Nanobody design against Naegleria prefoldin subunit 2

Target, prefoldin subunit 2 from Naegleria: MSEQEFSNEQQIVEHFSKLQQEYNTIAGTVAKLELEIRDHSSVLTALKELDGDRKCYRLIGGVLAERTVKEVVPVVESNMENLESTVKKLHQDLDDKEMELSAFKTKYKIRFKNETINTEDRSSSSKPRGSSGVLA

Starting nanobody, numbered sequentially along the chain: QVQLQESGGGLVQAGGSLRLSCAASGSISNFYSTDWDRQAPGKQRELVATITSGGGTDYADSVKGRFTISRDNAKNTVYLQMNSLKPEDTAVYYCNALSRLGLGIAEKYWGQGTQVTVSS

The predicted pose of the binder on its target:
């Protein structure tokens, strides 16, 4: 993207929309994974109140397998740690995508001399018309 | 944590009836299943009846047609109606429930048991 310039309004709008969609996809994934982390934390709290030798059951492929609390706790902990690591990486991806969006907006404001005036009137969400209709 | 308390046991003549109750301290809608087991002196504990969260029931062959398991979600109670009792039904009857913890993990809770004695 930074190596190529877009020369028409349709290409600019299309590329910005793609970047925004990519951002939203990553953000949605982060939200889902953060809920899973909370679920793991809740289950760990409940399991750690029980004696390690106490029996519990895991649903694996539609079958309830008998386990002990001390066998299950490390599995839930490991899964939660993996989720936390993934969320950390996705937050880095969100930061990178946000910088890419910002750079794209800055680049096309410079390339369209009249765009700086028109992008402010619609409370940031609307554009006047014509070539000034490029996303702000 | 769930606590289960059985009641309704006692002495009854052969051919008689008893109704056992299993009261839960929490919502029974959170259980995968609730079972009644029994253990006669010198014998291993055996499953008598089960009821699932969907309302499905199953029974040991020795009690089919005589025993009925049911539940009342509003009272958080599971029942075992025992009809046409026989001396071989004499046992301690235990309620147990498989309660959801989350993430496909469940824990089984047991009651303390109630004695049923059937005299001939």
């Amino acid at each position: 993207m930074s190596e190529q310039e877009f020369s028409n309004e349709q290409q600019i709008v299309e590329h910005f929309s793609k970047l925004q969609q990519e951002y939203n996809t990553i953000a949605g994934t982060v939200a889902k994974l953060e809920l899973e982390i909370r679920d793991h934390s809740s289950v760990l709290t409940a399991l750690k109140e029980l004696d390690g030798d106490r029996k519990c059951y895991r649903l694996i492929g539609g079958v309830l397998a008998e386990r002990t609390v001390k066998e299950v706790v490390p599995v839930v902990e490991s899964n939660m740690e993996n989720l936390e690591s993934t969320v950390k990486k996705l937050h880095q991806d969100l930061d990178d995508k946000e910088m890419e969006l910002s750079a794209f907006k800055t680049k096309y404001k410079i390339r369209f001399k009249n765009e700086t005036i028109n992008t402010e009137d619609r409370s940031s969400s609307s554009k006047p018309r014509g070539s000034s209709g490029v996303l702000a | 944590q769930v606590q289960l308390q059985e009641s309704g046991g006692g002495l009854v003549q052969a051919g008689g009836s008893l109704r056992l109750s299993c009261a839960a301290s929490g919502s029974i809608s959170n259980f995968y299943s609730t079972d009644w087991d029994r253990q006669a002196p010198g014998k291993q504990r055996e499953l008598v009846a089960t009821i699932t969260s969907g309302g499905g029931t199953d029974y040991a062959d020795s009690v089919k047609g005589r025993f009925t398991i049911s539940r009342d979600n509003a009272k958080n109670t599971v029942y075992l109606q025992m009809n046409s009792l026989k001396p071989e039904d004499t046992a301690v009857y235990y309620c147990n429930a498989l309660s959801r913890l989350g993430l496909g993990i469940a824990e089984k809770y047991w009651g303390q048991g109630t004695q049923v004695t059937v005299s001939s």

Every structure and binding effect described here is a computational prediction, not a measurement.

Step 1. The L98→V + G102→N variant is predicted to lose much of its affinity for the target. Both edits lie in the binder's CDR3 loop, where L98 rests against target Y57 and G102 only grazes target V43. The variant cannot be placed reliably, so its contacts are unknown. Valine may fall short of the tyrosine ring, or the loop may need glycine's flexibility. The starting design remains the baseline.

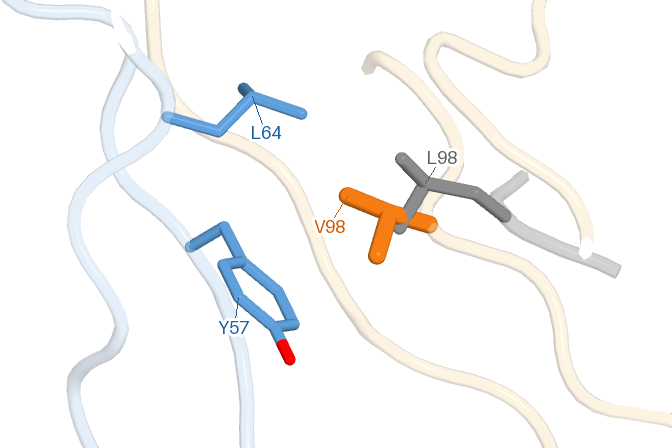
Binder edit L98→V near target Y57 and L64, with the old side chain gray, the new one orange and target residues blue. Here and below, any dashes link polar atoms that lie close in one sampled model; only those that persist from model to model count as bonds in the text.

Step 2. With G104→S + I105→V, the binder is expected to bind far more loosely. In the baseline CDR3, G104 forms a backbone hydrogen bond with target strand residue L59, and I105 lies against target L47 and V72, both in helices. No dependable pose emerges. Serine could still make a backbone bond, so the smaller valine's poorer fit is a plausible cause, though unproven.

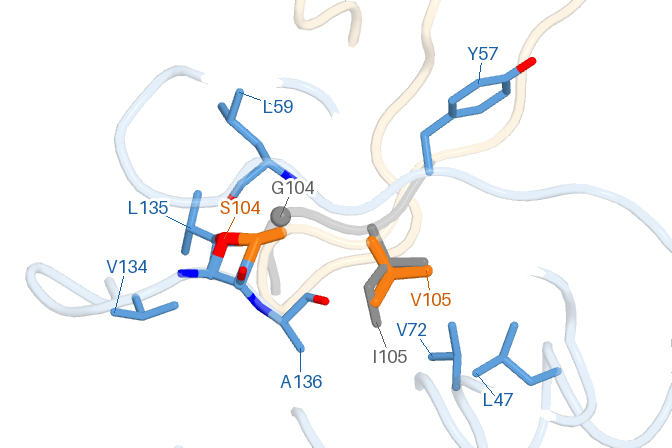
Binder edits G104→S + I105→V near target L47, Y57, L59 and V72.

Step 3. In the G102→L + A106→K variant, the binder's modelled hold on the target is much weaker. Baseline A106, also in CDR3, pairs its backbone with target Y57, but the variant's placement is uncertain. Lysine may bring charge too near a nonpolar surface, or leucine may crowd target V43.

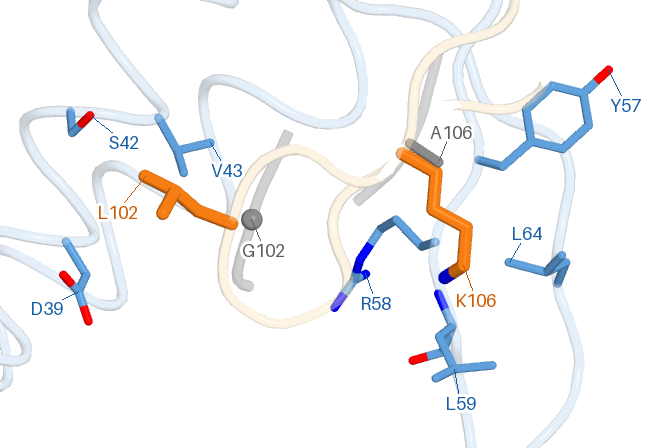
Binder edits G102→L + A106→K, laid onto the baseline pose, near target V43, Y57 and L59.

Step 4. The L98→T + G102→I variant is predicted to lose affinity sharply. It has no trustworthy pose in which to check the old contacts with target Y57 and V43. As in step 1, a shorter residue at binder position 98 accompanies the loss of G102, so their effects cannot be separated.

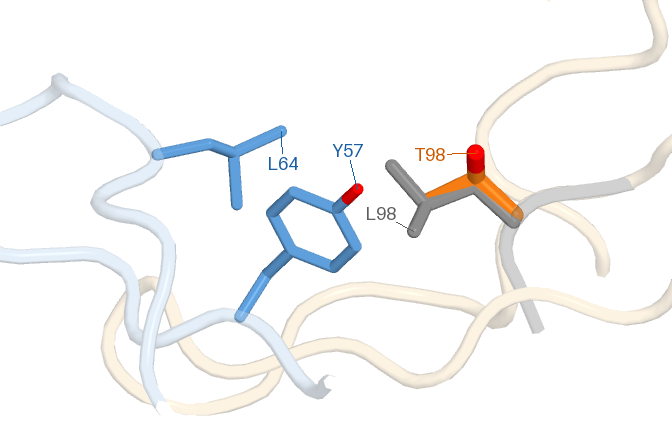
Binder edit L98→T, laid onto the baseline pose, near target Y57 and L64.

Step 5. With L98→R + I105→Y, the binder is computed to bind more loosely. Both edits replace aliphatic side chains, one meeting target Y57 and the other target L47 and V72. The new contacts are unresolved, although arginine's charge may suit this surface less well than leucine.

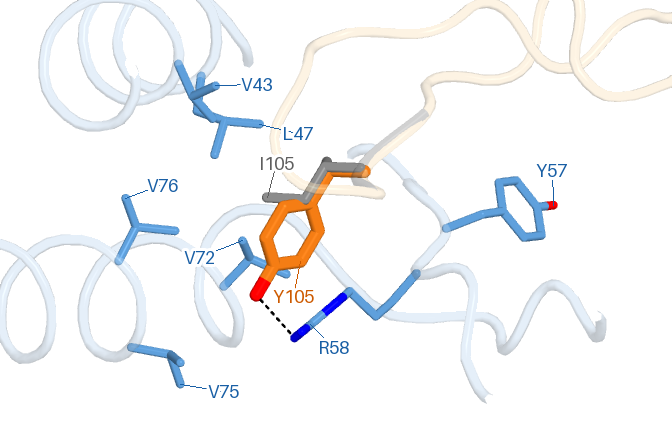
Binder edit I105→Y near target V43, L47, R58, V72 and V76.

Step 6. In the L103→H + E107→G variant, the predicted hold is far weaker. In the baseline CDR3, L103 leans on target helix residues D39, H40 and V43, while E107 touches target L50 and forms a salt bridge with target R54. The variant finds no clear placement. Histidine is more polar than leucine and glycine offers no side chain, so either edit could be costly.

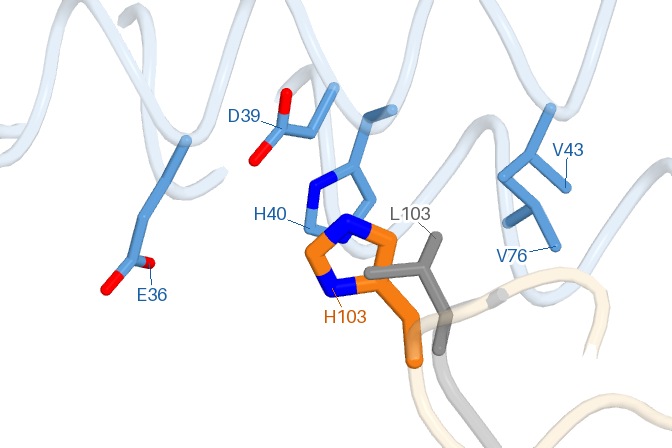
Binder edit L103→H near target D39, H40 and V43.

Step 7. The L103→F + G104→K variant is expected to lose a great deal of affinity. It adds bulk and charge where the baseline meets the helix around target H40 and bonds to the backbone of target L59. Crowding is possible, but the pose is too uncertain to explain the loss.

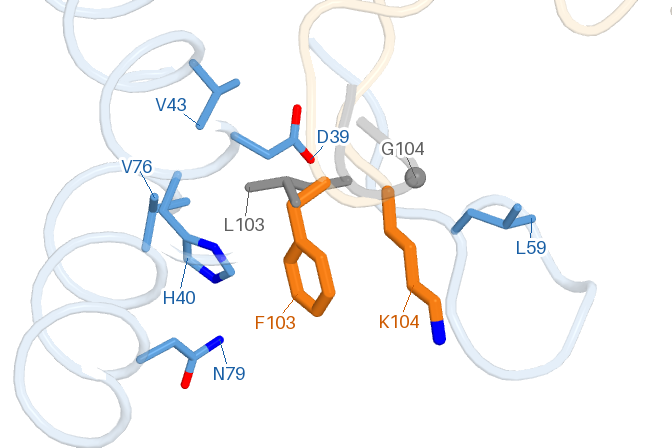
Binder edits L103→F + G104→K near target D39, H40, V43 and L59.

Step 8. With L98→F + K108→R, the binder is predicted to bind much more loosely. Baseline K108, in CDR3, only brushes target R54 and Y57, whereas L98 sits against that tyrosine. No reliable pose is available. The rigid phenylalanine ring seems a likelier cause than the charge-preserving arginine, but neither is tested alone.

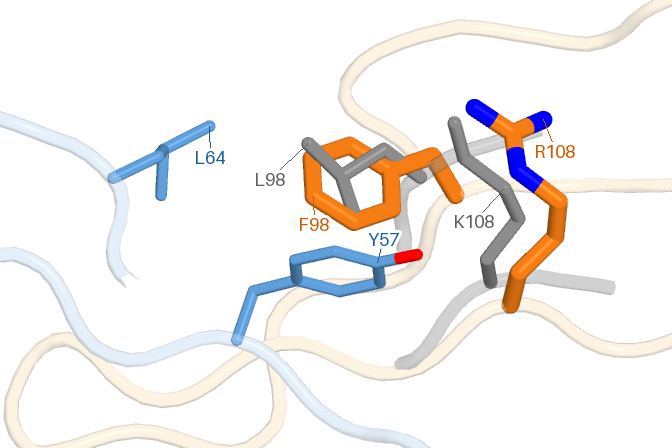
Binder edits L98→F + K108→R near target Y57 and L64.

Step 9. In the G104→Y + I105→Y variant, the computed hold is about unchanged. Binder Y104 keeps the backbone bond to target L59, adds a hydrogen bond to target E36 and meets target H40. Binder Y105 covers target V43, R58, V72 and V76, leaving L47. Nearby, binder L101 settles against target V43, while binder L103 exchanges its packing with target H40 and V43 for a backbone hydrogen bond to target D39. Large rings evidently fit here, but gains and losses may cancel. The starting design is still the baseline.

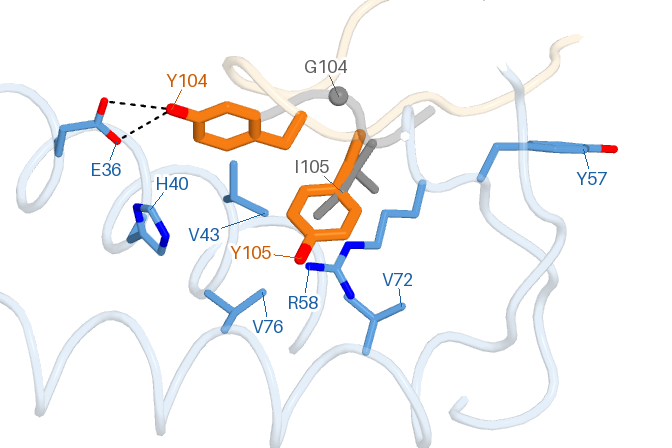
Binder edits G104→Y + I105→Y near target E36, H40, V43, R58, V72 and V76.

Step 10. The I105→V + A106→W variant is predicted to lose affinity. It trims the side chain facing target L47 and V72 and puts a very large one where the backbone pairs with target Y57. Without a credible pose, underfilling and crowding both remain guesses.

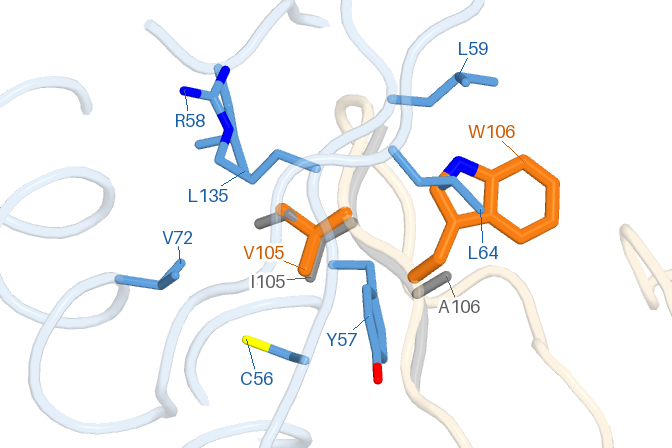
Binder edits I105→V + A106→W near target Y57, L59, L64 and V72.

Step 11. With L101→F + L103→N, the binder is expected to bind more loosely. Baseline L101, in CDR3, skims target V43, A46 and L47, and L103 lies along the same target helix. The variant's contacts cannot be assigned. Every variant so far that replaces L103 fares worse, suggesting that leucine suits this helix, although each carries a second edit.

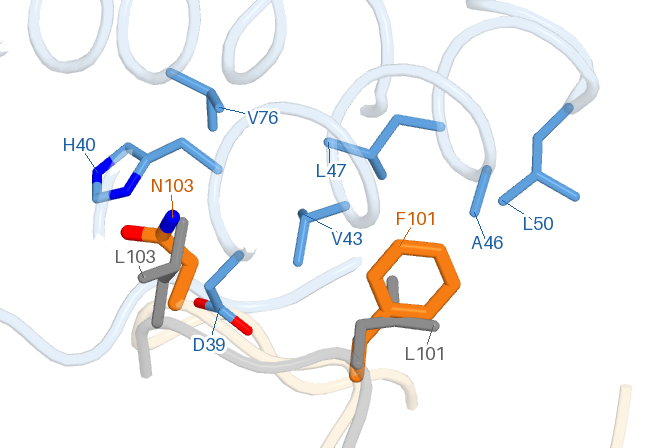
Binder edits L101→F + L103→N near target D39, H40, V43, A46 and L47.

Step 12. In the S99→V + A106→L variant, the predicted hold is stronger. Binder L106 keeps alanine's backbone bond to target Y57 and reaches target L64, while Y32 in the binder's CDR1 gains contact with target L59. CDR3 position 99 has no lasting target contact before or after. Better coverage of the nonpolar strand surface probably helps, though valine may also steady the loop. Both edits enter the baseline.

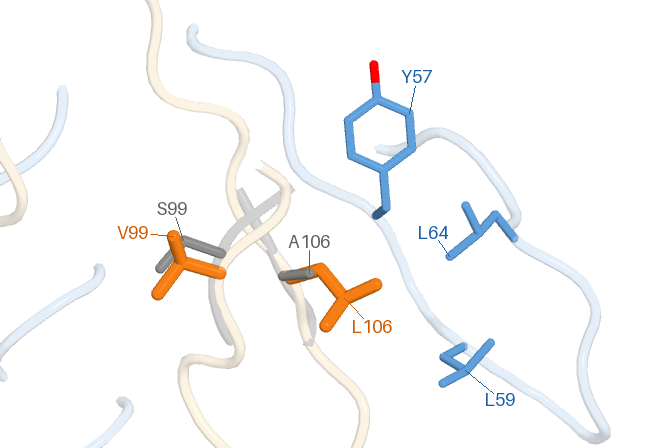
Binder edits S99→V + A106→L with target Y57, L59 and L64.

Step 13. The R100→Y + L106→Y variant is computed to lose affinity against the new baseline. CDR3 position 100 makes no steady contact with either side chain. Binder Y106 retains the backbone bond to target Y57 and touches target L59 as well as L64, but binder I105 loses target L47. The ring may displace its neighbour, or removing arginine may act indirectly. Neither edit is kept.

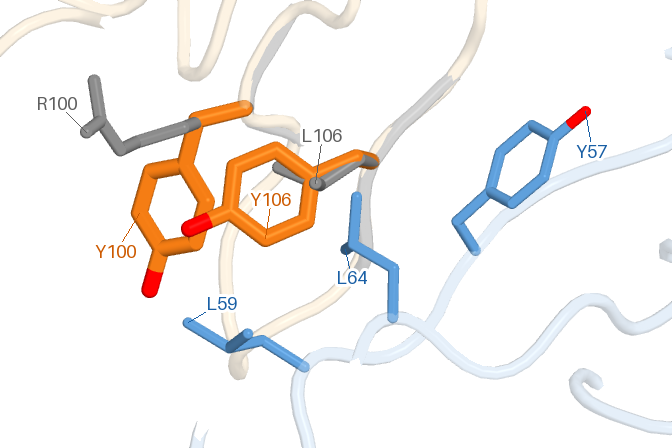
Binder edits R100→Y + L106→Y with target Y57, L59 and L64.

Step 14. With E107→L + K108→R, the binder is predicted to bind more tightly. Binder L107 gives up glutamate's packing and salt bridge with target R54, keeps target L50 and adds target C56. Binder R108 makes the same backbone hydrogen bond to target R54 as K108 does in the baseline. Binder L101 gains target V43 and A46, and target L64 passes from binder L106 to L98. The added nonpolar packing plausibly outweighs the salt bridge, though the edits are not separated. Both join the baseline.

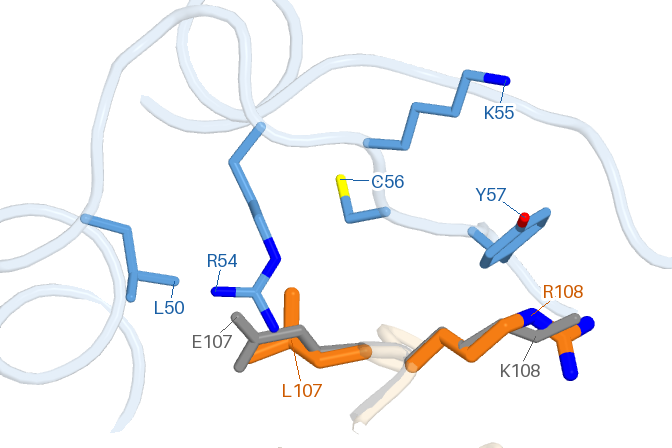
Binder edits E107→L + K108→R near target L50, R54, C56 and Y57.

Step 15. In the L106→I + L107→V variant, the modelled hold is weaker. Binder I106 keeps its backbone bond but loses leucine's packing against target Y57 and L59, while V107 still meets target L50 and C56. Binder L103 gains target V76, yet binder L98 and L101 lose target L64 and V43, respectively. Both new side chains branch next to the backbone, which may seat the loop less snugly. The baseline stays.

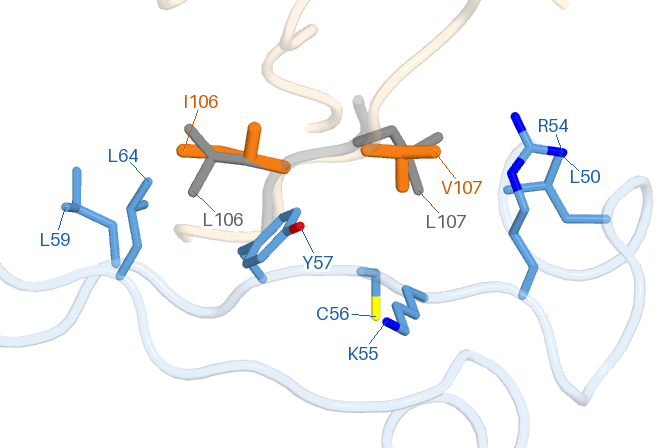
Binder edits L106→I + L107→V near target L50, C56, Y57 and L59.

The best design comes from step 14 and carries S99→V + A106→L + E107→L + K108→R. It is predicted to bind far better than the starting nanobody, with moderate confidence in its modelled interface.

Final sequence: QVQLQESGGGLVQAGGSLRLSCAASGSISNFYSTDWDRQAPGKQRELVATITSGGGTDYADSVKGRFTISRDNAKNTVYLQMNSLKPEDTAVYYCNALVRLGLGILLRYWGQGTQVTVSS

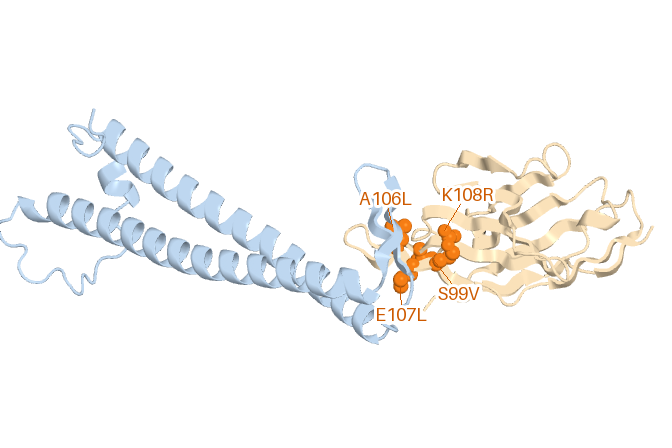
The whole final complex, with the target pale blue, the binder pale orange and side chains that differ from the start as orange spheres.

The predictions favor a CDR3 that pairs its backbone with the target's strand and covers the neighbouring surface with aliphatic side chains. Binder positions 104, 106 and 108 make backbone hydrogen bonds to target L59, Y57 and R54, respectively. These bonds survive several substitutions, so the gains appear to come from the packing around them.

Along the strands, the favored binder has leucine at 98 for target Y57 and L64, at 106 for target Y57 and L59, and at 107 for target C56 and nearby L50. Binder Y32 adds a ring against target L59 and L64. On the helical side, binder L101 covers target V43, A46 and L47, binder L103 meets target H40 and V43, and binder I105 spans target L47 and V72. Tyrosines at binder positions 104 and 105 are tolerated together, without a predicted gain.

In the binder, the predictions discourage replacing L98, G102 or L103, shortening 105 to valine, and shrinking 107 to glycine or valine. At 106, they lean against lysine, isoleucine and large aromatic rings. Each of these cautions rests on paired edits, so none is established for a single position.